# A minibinder against a cyanobacterial NUDIX domain-containing protein, mutation by mutation

The target is a NUDIX domain-containing protein from Cyanobacteriota.

Target sequence: MSCPEVALAILYQRGQFLMQLRDDIPGIAAPGLWGFFGGHIEPGETPEIALIREVEEEIGYVLITAPHKVGIVETDRVIRHIYAAPLTAEFEQLQLNEGWDLSLVAPKAIALGEQYSPIAQQVRQISPPHQKILLDFIEGSLIDWRNVP

Starting binder, 94 residues: NYLFLVFLYLALLIQRRFRKGEERFDPRMERFAEQVKEHVEKLSKEEKKELYEETVKEFKKRINSDPEFTPEEKEQMFEIFGKILEIVFGDLLQ

No binding was measured here: the structures are models, and whether each mutation helped, hurt or did nothing was also judged by computation.

## Helix 1 over I49 and the V62–I64 loop

The first step made L12M in helix 1 of the binder. It scored above the starting design, a plain predicted gain, and became the parent for what followed. In the starting design, L12 only came close to the target's I49, without making much of it. M12 packed against that isoleucine properly. Methionine is longer and more flexible than leucine while still being greasy, so it probably reaches a hydrophobic neighbor that leucine falls just short of.

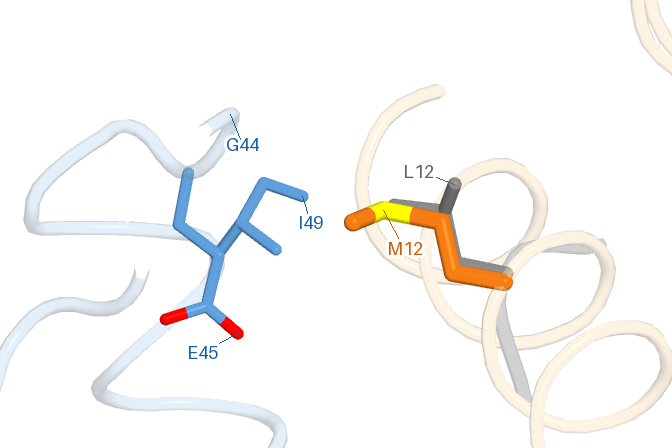
Close-up of L12M near target residues G44, E45 and I49, with the old side chain in gray, the new one in orange and the target in blue. Only one of the repeated predictions is pictured each time, with dashes for its possible hydrogen bonds; some don't hold up in repeat predictions, and the text doesn't count them.

Next came V6W, also in helix 1. The variant scored far below the parent, which stayed as it was. V6 sat lightly beside the target's I52, V62 and L63. W6 did pack against the target's I64, but two neighbors paid for it: the binder's L3 lost its own packing on I64, and Y9 lost its packing on the target's E56. The likely reason is size, since an indole ring is much bulkier than valine and this spot seems to have little room to spare.

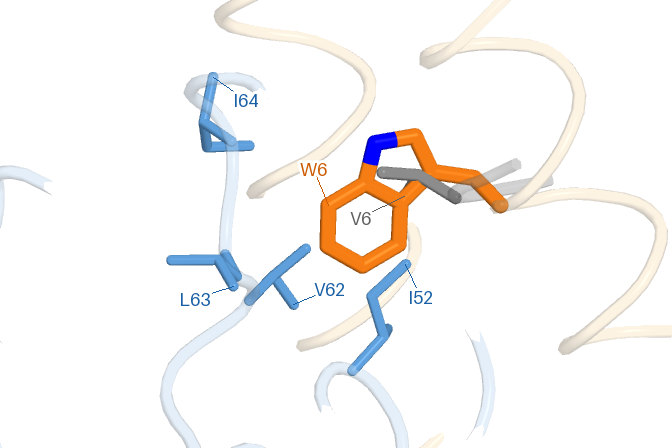
Close-up of V6W with target residues I52, V62, L63 and I64.

## Helix 3, and back to the I49 patch

T55A is in helix 3 of the binder, which doesn't line the interface. This mutation was predicted to bind better than the parent, so it was kept, and the new parent carried both L12M and T55A. Neither T55 nor A55 had a steady contact with the target, so the contacts don't explain the gain. A cautious guess is that alanine, which favors helices more than threonine does, made the binder itself a little more stable.

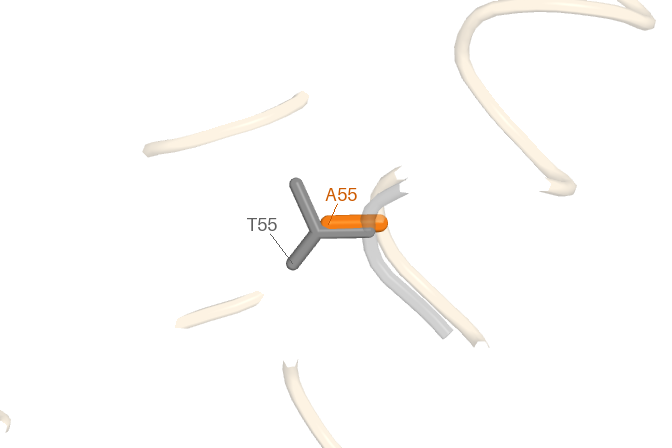
Close-up of T55A, with no target residue close enough to be drawn.

The following step combined L5F/L8F in helix 1 with V36L in helix 2. Together they were a predicted loss, and the parent was retained. L5 and L8 had both packed on the target's I49. F5 still did, and added the target's E48; F8 stayed on I49. L36 was no better placed than V36, close to the target's I64 but hardly touching it. Meanwhile the binder's M12 moved off I49 and onto the target's E45. Two large rings may have crowded the methionine out, though the step can't say which of the three mutations did the harm.

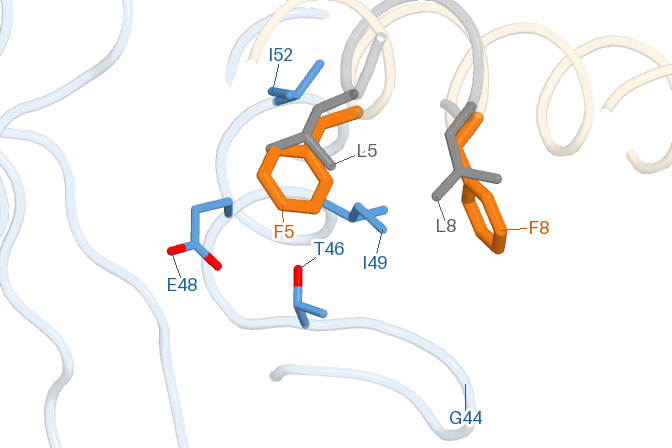
Close-up of L5F and L8F with target residues G44, T46, E48, I49 and I52.

L13M tried the leucine-to-methionine swap one residue further along helix 1. It scored level with the parent, so nothing was carried forward. L13 was only loosely near the target's E56, and M13 was no closer. The same swap had gone differently at position 12, where a greasy isoleucine was within reach. Here the nearest partner is a charged glutamate, which gives a longer hydrophobic chain little to gain.

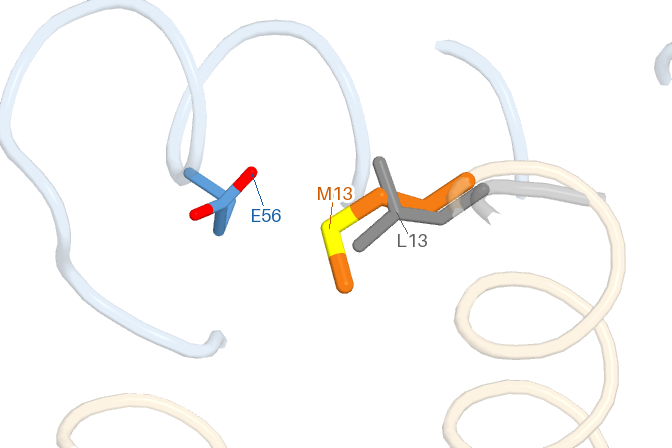
Close-up of L13M with target residue E56.

## The Y2 and Y9 contacts of helix 1

Y2F/M12L/H39E changed two positions in helix 1 and one in helix 2, with M12L undoing the earlier swap. The combination was predicted to bind far worse, and the parent stood. Y2 had packed across the target's I52, L63, I64, T65, A66 and P67, and had hydrogen-bonded to the backbone of L63. F2 kept all of that packing but, having no hydroxyl, lost the hydrogen bond. L12 slipped back to a weak contact with I49, and the binder's L3 no longer packed on I64, while E39 still packed there as H39 had. The losses can't be divided among the three mutations.

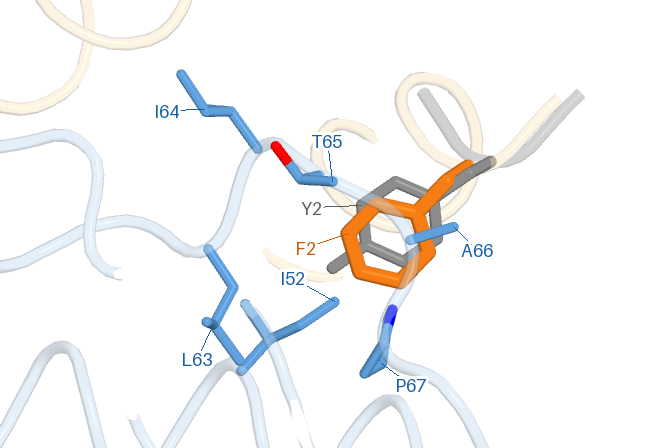
Close-up of Y2F with target residues I52, L63, I64, T65, A66 and P67.

V6Y/Y9K/R16H then altered three positions in helix 1 at once. It fell far below the parent and was dropped. In the parent, Y9 packed on the target's I52, R53 and E56 and hydrogen-bonded to E56, while R16 formed salt bridges with the target's E42 and E57. For the variant, the modelling didn't settle on a trustworthy way of docking, so there are no new contacts to compare. Changing a tyrosine and an arginine that both held the target's acidic helix may have removed too much at once, but no single mutation can be blamed.

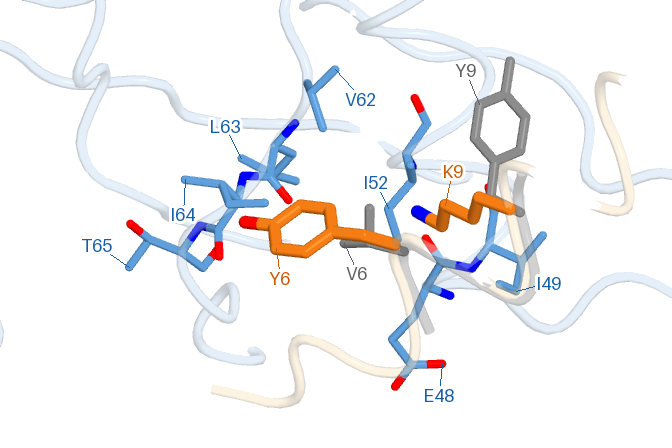
Close-up of Y9K and V6Y, with the variant laid onto the earlier design's pose, and target residues E48, I49, I52, V62, L63, I64 and T65.

M29T is in helix 2, on a face that doesn't meet the target. The result was a predicted loss, and the parent didn't change. Neither M29 nor T29 made a steady contact with the target, so the interface offers no explanation. One possibility is that the binder's own packing suffered when a large hydrophobic side chain became a small polar one.

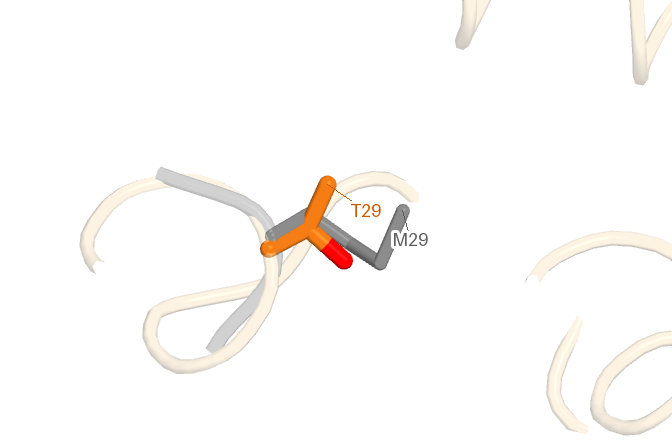
Close-up of M29T, with no target residue close enough to be drawn.

Y9N tested position 9 by itself. It scored far below the parent, which was kept. Y9's packing on I52, R53 and E56 and its hydrogen bond to E56 shrank to packing on I52 and a hydrogen bond to the backbone of the target's I49. The binder's R16 picked up a contact with the target's R53, which is no obvious help, as both are positively charged. Asparagine can hydrogen-bond, but it is small and has no ring, so it probably can't cover the surface that tyrosine did.

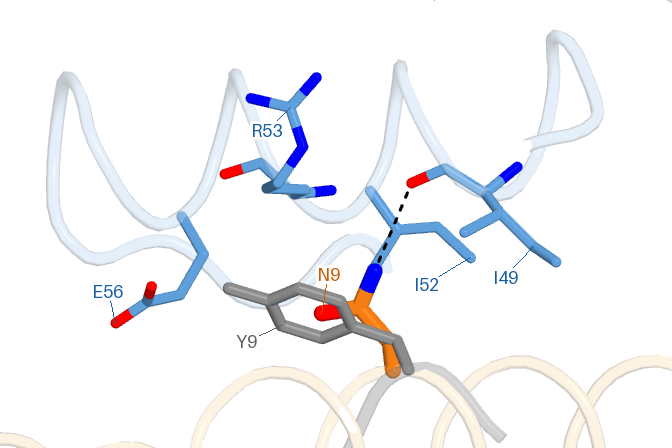
Close-up of Y9N with target residues I49, I52, R53 and E56.

## Helices 2 and 3, and the edge at I64

E58D, in helix 3, made no real difference to the score, and the parent carried on unchanged. Neither side chain had a steady contact with the target. Both are acidic and differ by one carbon in length, so a neutral result is unsurprising this far from the interface.

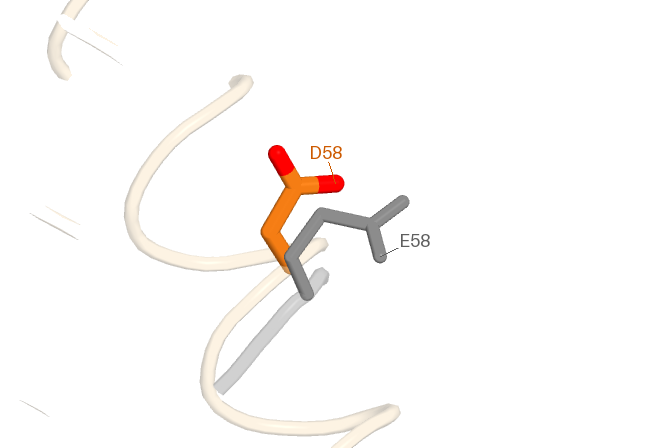
Close-up of E58D, with no target residue close enough to be drawn.

The next step joined P27E/H39G in helix 2 with V56T in helix 3. The trio scored above the parent and replaced it, so the new parent carried L12M, P27E, H39G, T55A and V56T. Positions 27 and 56 had no steady target contact before or after. At position 39, histidine had packed on the target's I64, and glycine, with no side chain, hardly reached it. The visible gain was elsewhere: the binder's R31 now hydrogen-bonded to the backbone of the target's Q93. That may be part of the improvement, but which mutation brought it about is unknown.

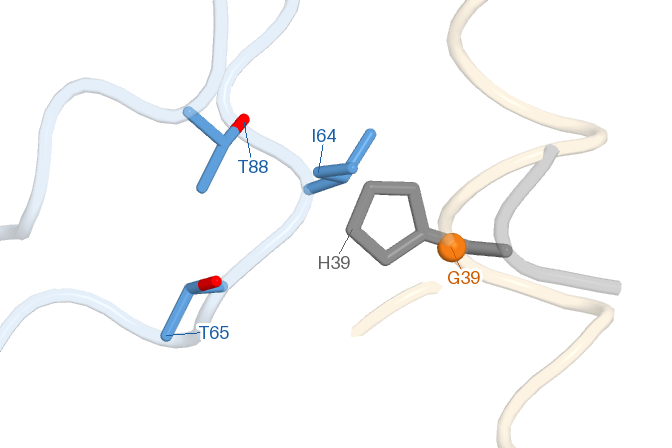
Close-up of H39G with target residues I64, T65 and T88.

L8I went back to the I49 patch in helix 1. The score held steady, and the parent was left alone. L8 packed on the target's I49, and so did I8. The two side chains are equally greasy and the same size, differing only in where they branch, which probably accounts for the lack of change.

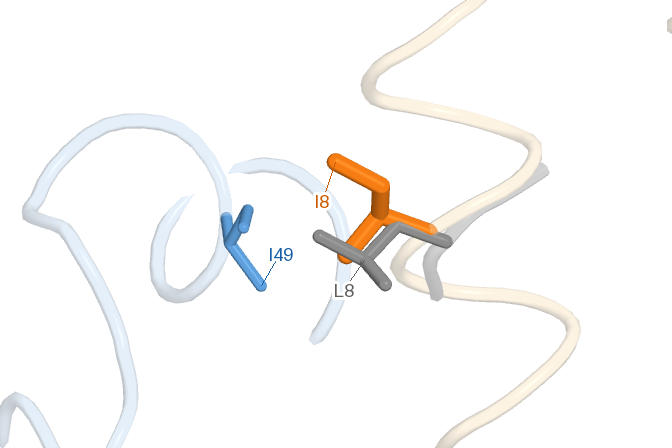
Close-up of L8I with target residue I49.

E38D, in helix 2, was another neutral mutation, and the parent remained in place. E38 lay near the target's I64 without gripping it, and D38 did the same. An acidic group has little to offer an isoleucine at either length, so trimming it probably cost nothing.

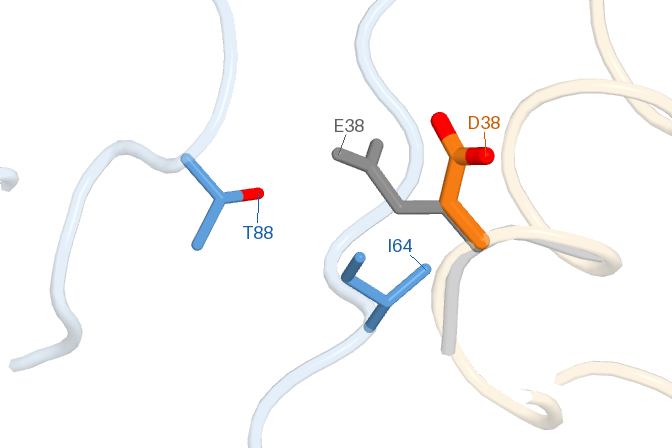
Close-up of E38D with target residues I64 and T88.

## The Q35 loop contact, then L5 and Y9

Q35K/V36I/E38A put three changes into helix 2. It was predicted to bind far worse than the parent and went no further. Q35 had hydrogen-bonded to the backbone of the target's G60 and V62 and packed on Y61 and V62. K35 kept only the packing on V62. I36 and A38 lost the slight contacts their predecessors had, and the binder's R31 lost both its hydrogen bond to the Q93 backbone and its packing on the target's Q95. Losing the glutamine's paired hydrogen bonds is a likely contributor, but the three mutations weren't separated.

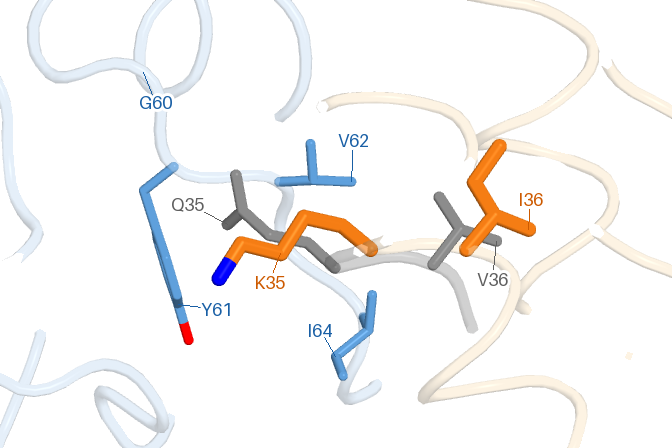
Close-up of Q35K and V36I with target residues G60, Y61, V62 and I64.

L5T, in helix 1, came out about even with the parent, which was retained. L5 had packed on the target's I49. T5 packed on E48 instead, and the binder's Y2 also gained a contact with E48. Threonine is smaller and more polar than leucine, so the lost greasy contact was perhaps offset by the new ones beside the glutamate.

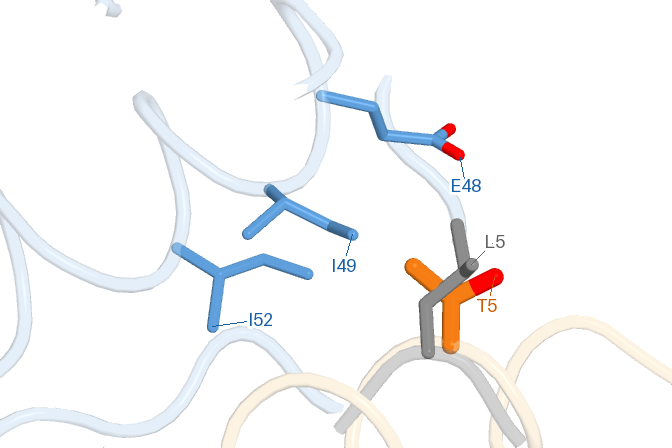
Close-up of L5T with target residues E48, I49 and I52.

Y9K placed lysine at position 9 without any other change. It was a large predicted loss, and the parent held. K9 still packed on the target's I52 and R53, and it exchanged tyrosine's hydrogen bond to E56 for a salt bridge. Yet the binder's L5 and M12 both came off I49, and R31 lost its hydrogen bond to the Q93 backbone. The new charge pair evidently didn't make up for the missing aromatic ring, perhaps because lysine also sits next to the positively charged R53.

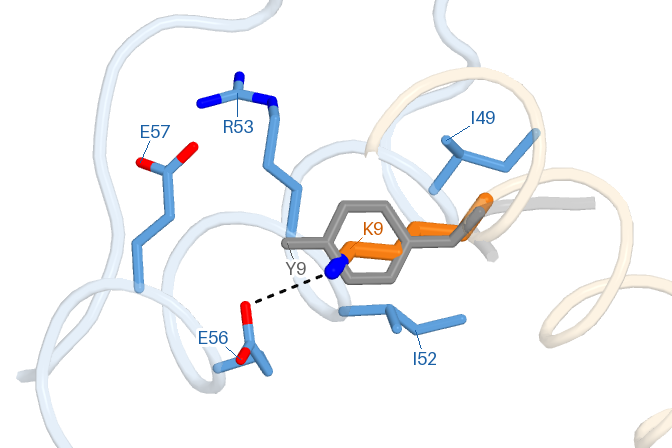
Close-up of Y9K with target residues I49, I52, R53, E56 and E57.

Y9F/Q35N/E38S spanned helices 1 and 2. It scored below the parent and wasn't adopted. F9 kept the packing on I52, R53 and E56 but lost the hydrogen bond to E56. N35, one carbon shorter than glutamine, kept its hydrogen bond to the V62 backbone but lost the one to G60 and the packing on Y61. S38 stayed as loosely placed as E38. R31 swapped its hydrogen bond to the Q93 backbone for one to Q95, and the binder's F32 lost its packing on E56. Missing polar contacts at 9 and 35 could both matter, but their shares can't be told apart.

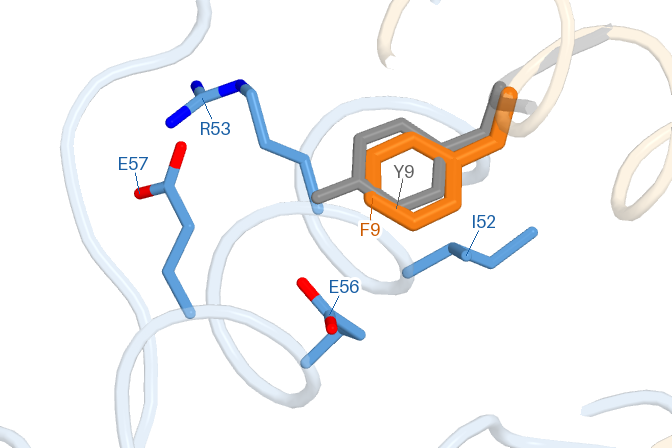
Close-up of Y9F with target residues I52, R53, E56 and E57.

The best design overall is therefore the parent that carried L12M, P27E, H39G, T55A and V56T. It is predicted to bind far better than the starting design, and its modelled interface is a confident one.

Final binder: NYLFLVFLYLAMLIQRRFRKGEERFDERMERFAEQVKEGVEKLSKEEKKELYEEATKEFKKRINSDPEFTPEEKEQMFEIFGKILEIVFGDLLQ

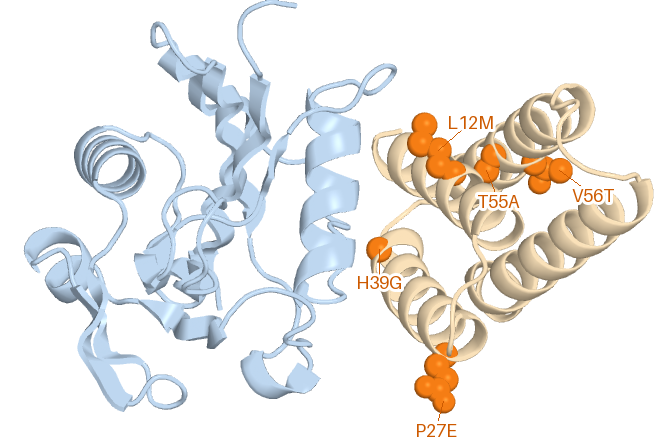
The whole final complex, with the target in pale blue, the binder in pale orange and the side chains that differ from the start as orange spheres.

## What this target wants from a binder

The predictions favor a helix whose greasy side chains cover the target's I49, with a flexible methionine at position 12. Positions 5 and 8 look more forgiving: threonine at 5 and isoleucine at 8 were neutral, while phenylalanine at both, tested alongside V36L, went with a loss.

Position 9 gives the clearest lesson. It wants an aromatic ring over I52, R53 and E56, since asparagine and lysine each cost a lot on their own. Tyrosine's hydroxyl probably helps too, but phenylalanine was only tried in company. Position 6 is best kept small, as tryptophan alone was strongly unfavorable.

Y2, with its broad packing and its hydrogen bond to the L63 backbone, and Q35, which hydrogen-bonds to the backbone of G60 and V62, both look worth keeping, though neither was tested alone. The target's acidic E56 and E57 suit the arginines at 28 and 16, with the same reservation for R16; R28 was never changed.

At the I64 edge, position 39 tolerated glycine within a favorable combination, and 38 accepted a shorter acid. Residues away from the interface still count: T55A helped and M29T hurt without touching the target, so the binder's own helices deserve care as well.